Biochemist: The target is an ECF-subfamily RNA polymerase sigma-70 factor from Agromyces.

Target sequence: MSRRQGHDDALERIIAQNLSDLLVFAERRVPHRPDAADALGDALEIVWRRSARVPSDPTAARMYLFVVLRNVIANATRSRRRRSAALERLRTELSVQRTPDPDVRLDVAAAIARLPPPQAELVRLIHWDGFSIAEAATMLSINASTARGKYARARETLKQALATPEQQPRAPQQINTGRMA

Starting minibinder: MIELLERTIKENNFDGEAEEYKEKFTKAYQEAADEFVETGDKEKFISAVYLILKFMKKIRRKN

Computed backbone of the complex, before any changes:
């Protein structure tokens, strides 16, 4: 078996082992399922075309796949305005569903989105995608001490945002029915 | 993915044999993608992507 064939076999295996996690990663970062499917497809095309760049170590290869997908999503978000408008009109006419968003998670997702972009991405990599701080640092091309600092600041900001009563939705107004009723 | 499949076939399939499978894989991928969009069912979509990757690997081996 040639060196290229052995590498392609390993690449296929690494992609297969990570496809589900990659799709979930995309779904959490784009507004609609068609966008997630497109992003996954585009990332896999890049990985396939540049297969020699994929690390042989499974952990490093997984991180590489996620970095490629993250970059595709970032680029697609900036350039997607025209395509999304055309697809959105078609979806509206066909009543296509949006990406599911659990009600309980809406406040947390909003709070993460309000973080500075580097901090928000770090939080997502750790808490949504299950990477360690060290792994996330590698994926973002920052050293581990920088990642820990950014993560600590992000956690403090989220703690304050989610603990503030005036900024969290509550049950229907209680001032008219409270203890006096 | 479909553009990559088409390109891979054209670049690596000088016999024309793989062209017959293009329509089959394209249809399966599109159906699985539509089902994922409509229902959120990831399993068929992941399988269709994987099958295309396996097929493209086989084509490249013959080169």
């Amino acid at each position: 078996m040639s060196r290229r064939q052995g590498h392609d076999d390993a690449l296929e295996r690494i992609i297969a082992q990570n496809l589900s996690d990659l799709l979930v990663f995309a779904e959490r970062r784009v507004p609609h399922r068609p966008d997630a499917a497109d992003a996954l497809g585009d990332a896999l095309e890049i990985v396939w075309r540049r297969s020699a760049r994929v690390p042989s170590d499974p952990t490093a290869a997984r991180m590489y796949l996620f970095v490629v997908l993250r970059n595709v999503i970032a680029n697609a978000t900036r350039s997607r305005r025209r395509r999304s408008a055309a697809l959105e009109r078609l979806r509206t006419e066909l009543s296509v569903q949006r990406t599911p968003d659990p009600d309980v998670r809406l406040d947390v997702a909003a709070a993460i989105a309000r973080l500075p972009p580097p901090q928000a991405e770090l939080v997502r990599l750790i808490h949504w995608d299950g990477f360690s701080i060290a792994e996330a640092a590698t994926m973002l091309s920052i050293n581990a001490s920088t990642a820990r600092g950014k993560y600590a600041r992000a956690r403090e900001t989220l703690k304050q945002a989610l603990a503030t009563p005036e900024q969290q939705p509550r049950a229907p107004q209680q001032i008219n029915t409270g203890r006096m009723a | 993915m479909i553009e990559l499949l088409e390109r891979t076939i054209k670049e690596n399939n000088f016999d024309g044999e793989a062209e017959e499978y293009k329509e089959k894989f394209t249809k399966a991928y599109q159906e699985a993608a539509d089902e994922f969009v409509e229902t959120g069912d990831k399993e068929k979509f992941i399988s269709a992507v994987y099958l295309i990757l396996k097929f493209m690997k086989k084509i490249r081996r013959k080169n």

Structural biologist: Every structure and binding effect here is predicted, not measured.

Biochemist: The first step is I46M/L53M, in the binder's helix 3. I46 touches target L19, S20 and L23; L53 touches target I15 and W48. Is this a neutral change for predicted binding?

Structural biologist: No, it's detrimental. M46 loses L23 and M53 loses W48. Flexible methionines may fit these surfaces less snugly than branched side chains.

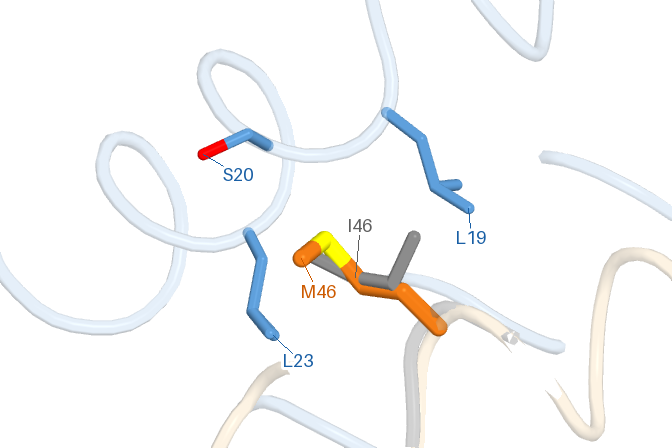
I46M beside target L19, S20 and L23, with the old side chain gray, the new one orange and target residues blue. Throughout, dashed lines are the polar contacts of just the one model drawn; the text counts only contacts that most of the models share.

Biochemist: Back on the starting design, L53I/K58D changes that leucine again, plus a helix 3 lysine without steady target contact. Is the modelled binder improved?

Structural biologist: It appears so; this becomes the incumbent. I53 keeps target I15 and trades W48 for E12, while D58 stays unengaged. These contacts don't explain the gain, and neither swap can take sole credit.

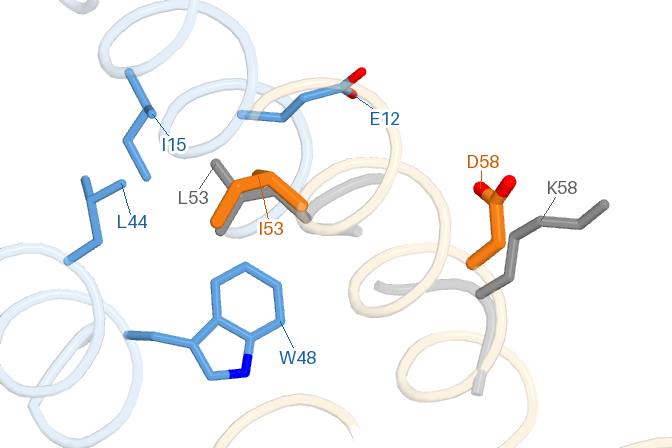
L53I/K58D with target E12, I15, L44 and W48.

Biochemist: In helix 3, F45 rests on target L23 and A37, I46 on the L19 patch, and M56 on W48. Is F45Y/I46F/M56Y predicted to bind more strongly?

Structural biologist: No, far more weakly, with no reliable docking arrangement. Enlarging all three side chains may overcrowd the interface.

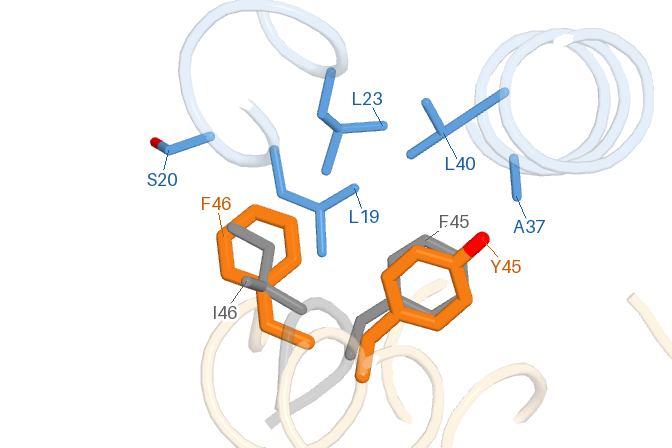
F45Y/I46F with target L19, S20, L23, A37 and L40.

Biochemist: Next is M1T/F45W/Y50K. Besides F45, it replaces M1, the binder's terminal residue against target G41 and L44, and helix 3's Y50, which covers target E12 and A16 and hydrogen-bonds to E12. Is predicted binding worse or better?

Structural biologist: Much worse. T1 only grazes G41, and K50 keeps just A16. W45 adds target L40, but binder V37, K42 and I46 lose packing. Tryptophan may wedge the surfaces apart while the other swaps remove nonpolar coverage.

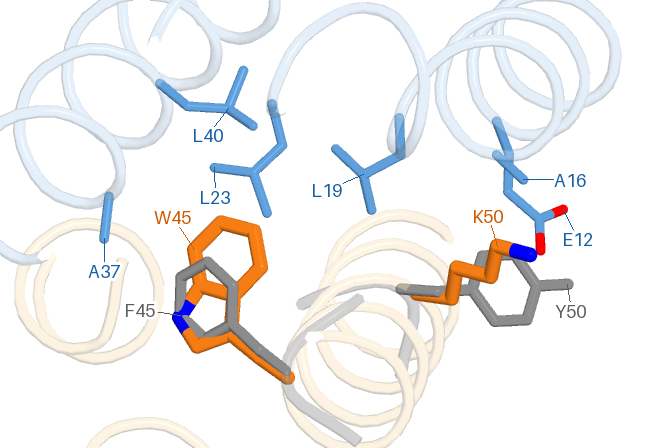
F45W/Y50K with target E12, A16, L19, L23, A37 and L40.

Biochemist: Helix 1's L4 touches target E45 and W48; helix 2's F36 touches L23, E27, R33 and A37; helix 3's R61 touches Q5 and salt-bridges D9. Up, down or flat: where does L4M/F36Y/R61Q send predicted binding?

Structural biologist: Up, so all three swaps join the incumbent. M4 also reaches target L44, Y36 adds a hydrogen bond to E27, and Q61 hydrogen-bonds to D9. Binder T8 gains a hydrogen bond to target W48. Extra packing and polar pairing plausibly help together.

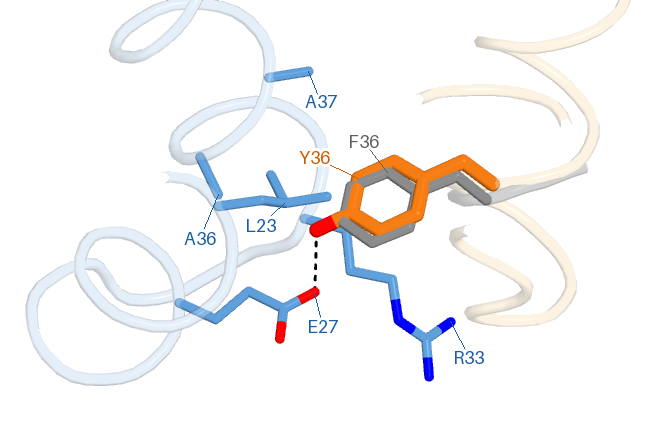
F36Y with target L23, E27, R33, A36 and A37.

Biochemist: M4 now lies against target L44, E45 and W48. Helix 3's R60 rests on W48, hydrogen-bonding to its backbone and to S51. Is M4F/R60K neutral in the predictions?

Structural biologist: Yes, roughly, so the incumbent stays. F4 keeps the same partners, while K60 switches to a salt bridge with target D8. Binder E11 pairs with target R49, but M1 loses L44 and T8 its hydrogen bond. Gains may offset losses.

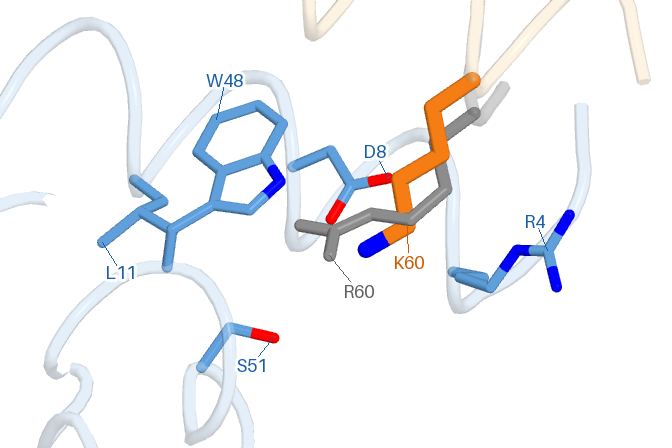
R60K with target R4, D8, L11, W48 and S51.

Biochemist: V49T/R60K pairs that arginine swap with one at helix 3's V49, which touches target L19. Does predicted binding improve?

Structural biologist: It appears not; little changes. T49 keeps L19, probably because threonine shares valine's shape. K60 bridges to target D8 and touches W48, though binder M4 loses L44 and I46 loses L23.

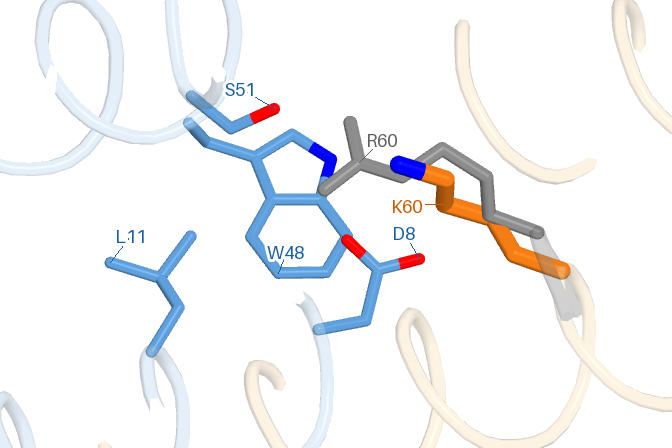
R60K with target D8, L11, W48 and S51.

Biochemist: In helix 3, K42 touches target L23 and V24 and salt-bridges E27, K54 touches E12, and M56 touches W48. Is K42E/K54R/M56P expected to bind more strongly?

Structural biologist: No, far more weakly. R54 bridges to E12, but E42 faces E27's like charge and P56 loses contact. The binder shifts, bringing its Y29 against target A37 and G41 and loosening M1 and M4. Repulsion and a helix-disrupting proline are both plausible causes.

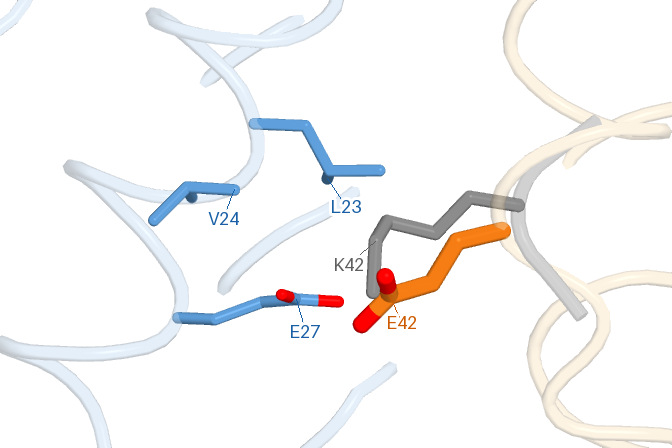
K42E with target L23, V24 and E27.

Biochemist: Y36 hydrogen-bonds to target E27, I53 touches I15, and R60 holds W48 and S51. Is modelled binding worse or better with Y36F/I53L/R60K?

Structural biologist: Worse. F36 loses the hydrogen bond, K60 again bridges to target D8, and L53 touches I15, L19 and W48. R60K is tolerated in earlier steps, which suggests the two reversions matter. Leucine's broader contact is no guarantee of a better fit.

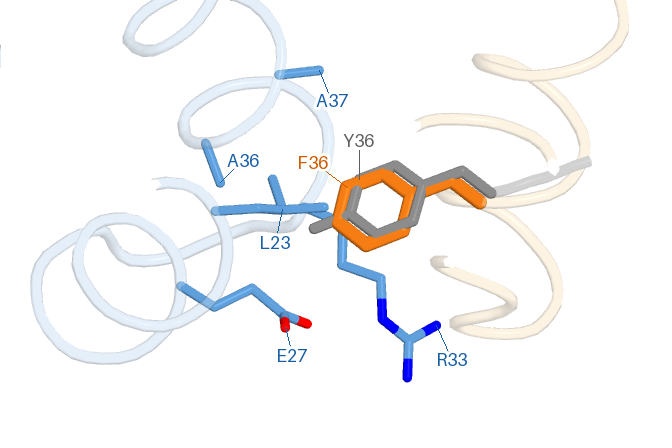
Y36F with target L23, E27, R33, A36 and A37.

Biochemist: Helix 1's T8 packs against and hydrogen-bonds to target W48, which M4 also touches; I46 spans L19, S20 and L23. Up, down or flat for predicted binding with M4F/T8Q/I46V?

Structural biologist: Flat. F4 and Q8 preserve their predecessors' contacts, while the smaller V46 keeps only L19. Binder E11 again bridges to target R49, perhaps compensating, and M1 loses L44.

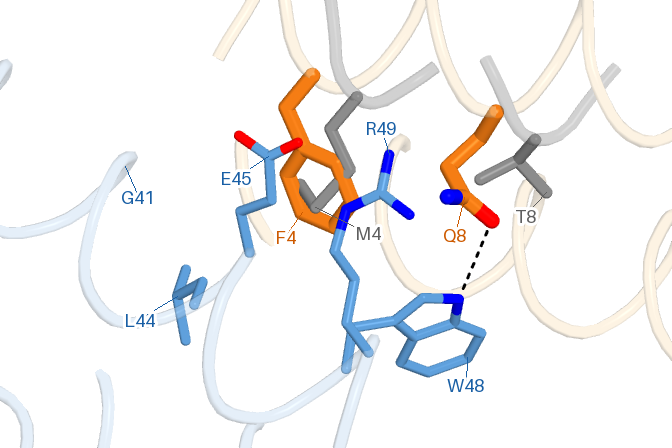
M4F/T8Q with target G41, L44, E45, W48 and R49.

Biochemist: In helix 2, V37 touches target P34 and makes a backbone hydrogen bond to R33, which E38 merely brushes. Y50 hydrogen-bonds to target E12. Is V37T/E38L/Y50F predicted to be neutral?

Structural biologist: Yes, essentially. T37 keeps valine's contacts and L38 stays peripheral. F50 loses the hydrogen bond but still covers E12 and A16, suggesting the ring matters more than the hydroxyl.

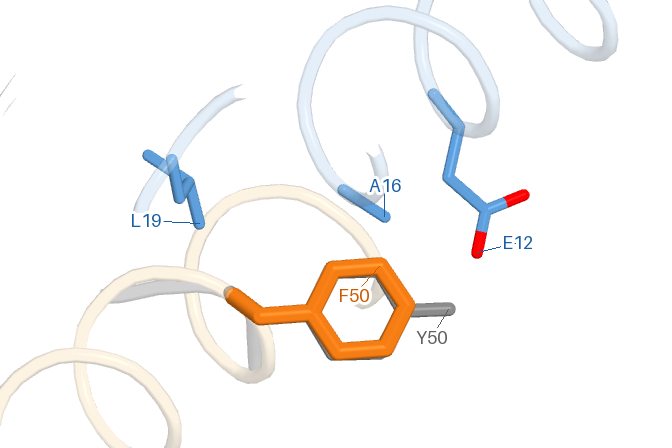
Y50F with target E12, A16 and L19.

Biochemist: K42 pairs with target E27, and V49 touches L19. Does K42R/V49F improve the modelled binder?

Structural biologist: It appears not; binding worsens. R42 keeps lysine's contacts. F49 extends to target L40, G41 and L44, while binder M1 and M4 lose L44. The bulky ring may crowd its neighbours, though the swaps aren't separated.

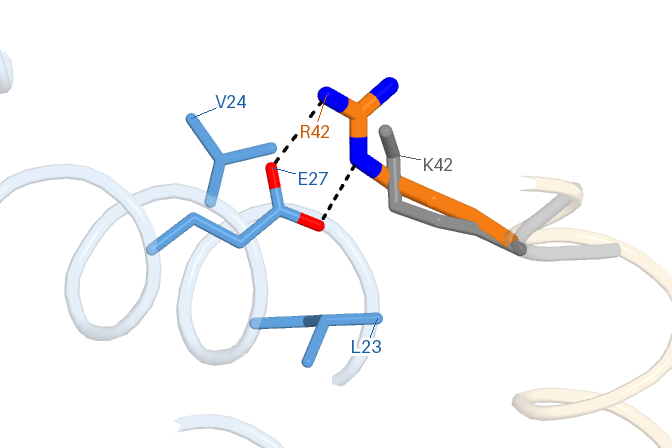
K42R with target L23, V24 and E27.

Biochemist: Y36 bonds to target E27, and E38 skims R33. Is Y36F/E38D predicted to bind more strongly?

Structural biologist: No, it appears comparable. F36 retains the packing without the hydrogen bond, and D38 remains marginal. The hydroxyl looks dispensable, making I53L the likelier cause of the earlier decline with Y36F/I53L/R60K.

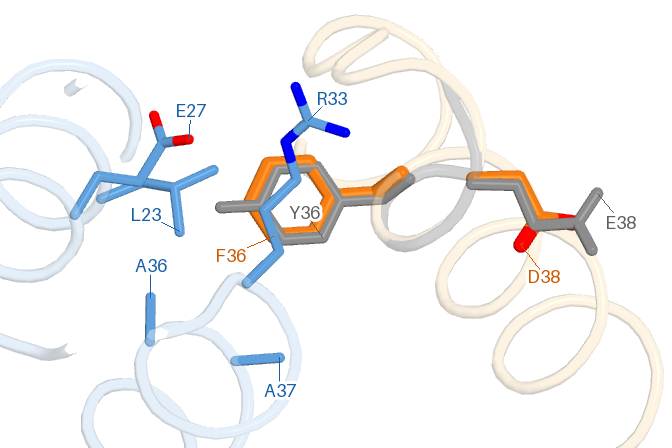
Y36F/E38D with target L23, E27, R33, A36 and A37.

Biochemist: Y36E/E38F/K57Y changes those positions plus helix 3's K57, which touches target D8 and W48 and salt-bridges D9 and E12. Is predicted binding worse or better?

Structural biologist: Far worse, and no dependable placement emerges. E36 would put a negative charge near target E27 in place of a ring, and Y57 cannot form salt bridges. Either could be costly.

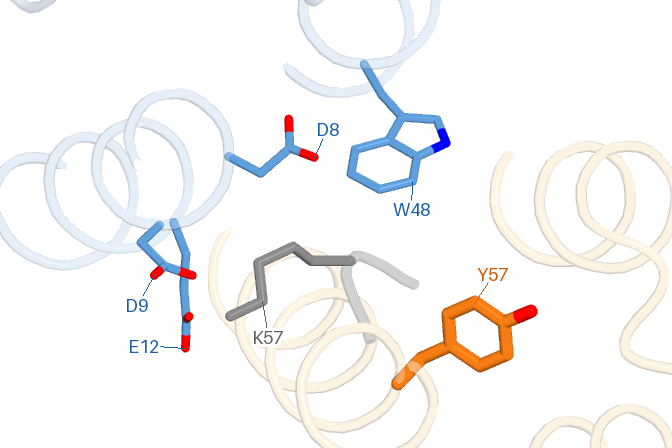
K57Y, with the variant overlaid on the earlier design's pose, beside target D8, D9, E12 and W48.

Biochemist: M4F/I46V revisits the residues on target W48 and the L19 patch, leaving T8 alone. Is predicted binding up, down or flat?

Structural biologist: Flat. F4 keeps its partners, V46 touches only L19, and binder E11 bridges to target R49. Binder M1 loses L44, T8 its bond to W48, and R60 its bond to S51. The outcome matches the version with T8Q, so that swap seems to matter little.

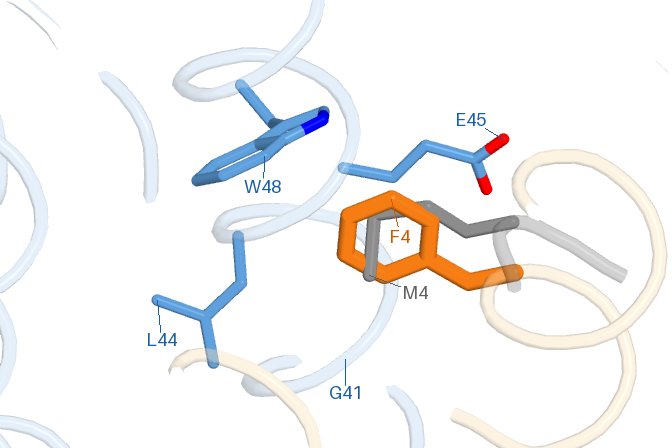
M4F with target G41, L44, E45 and W48.

Biochemist: Y36 covers target L23, E27, R33 and A37, while R60 holds W48 and S51. Is Y36Q/R60M neutral for computed binding?

Structural biologist: No, it's severely detrimental, leaving no trustworthy bound arrangement. Losing the ring at 36 is a likely cause, as with Y36E, but losing the positive charge at 60 may contribute.

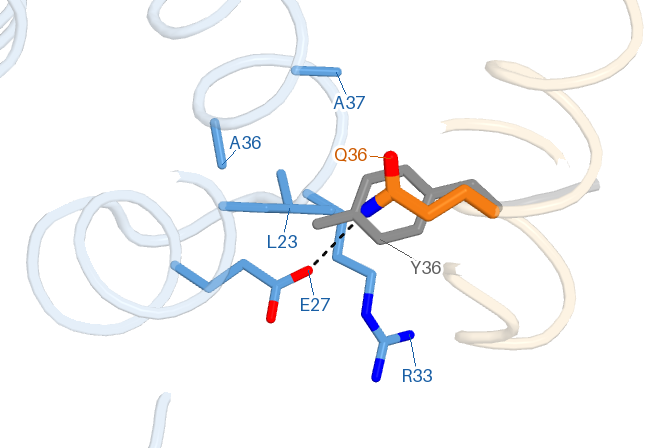
Y36Q with target L23, E27, R33, A36 and A37.

Biochemist: Which design is best overall?

Structural biologist: The incumbent carrying L4M/F36Y/L53I/K58D/R61Q, which is predicted to bind better than the start and has a confidently modelled interface.

Its sequence: MIEMLERTIKENNFDGEAEEYKEKFTKAYQEAADEYVETGDKEKFISAVYLIIKFMKDIRQKN

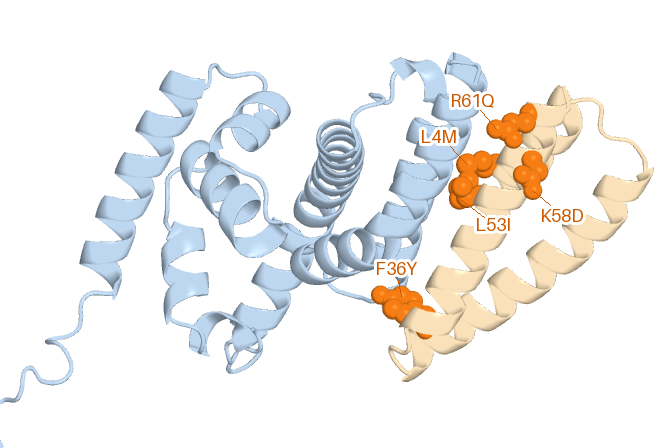
The final complex, with the target pale blue, the binder pale orange and side chains differing from the start as orange spheres.

Biochemist: What does this target want from a binder?

Structural biologist: The predictions favor a snug nonpolar core flanked by positive charges, though every step combines swaps, so individual preferences are inferred. On the binder, they favor aromatic rings at 36 and 50, with hydroxyls optional; phenylalanine at 45; and compact branched residues at 46, 49 and 53, facing target I15, L19 and L23. Methionines at 1, 4 and 56 cover the target's G41 to W48 stretch, and phenylalanine also serves at 4. Lysines at 42 and 57 meet target E27, D9 and E12, while 60 accepts arginine or lysine.

They disfavor extra bulk at 45, 46 and 49, losing either ring, acidic residues facing target E27, removing the charge at 57 or 60, and proline in helix 3.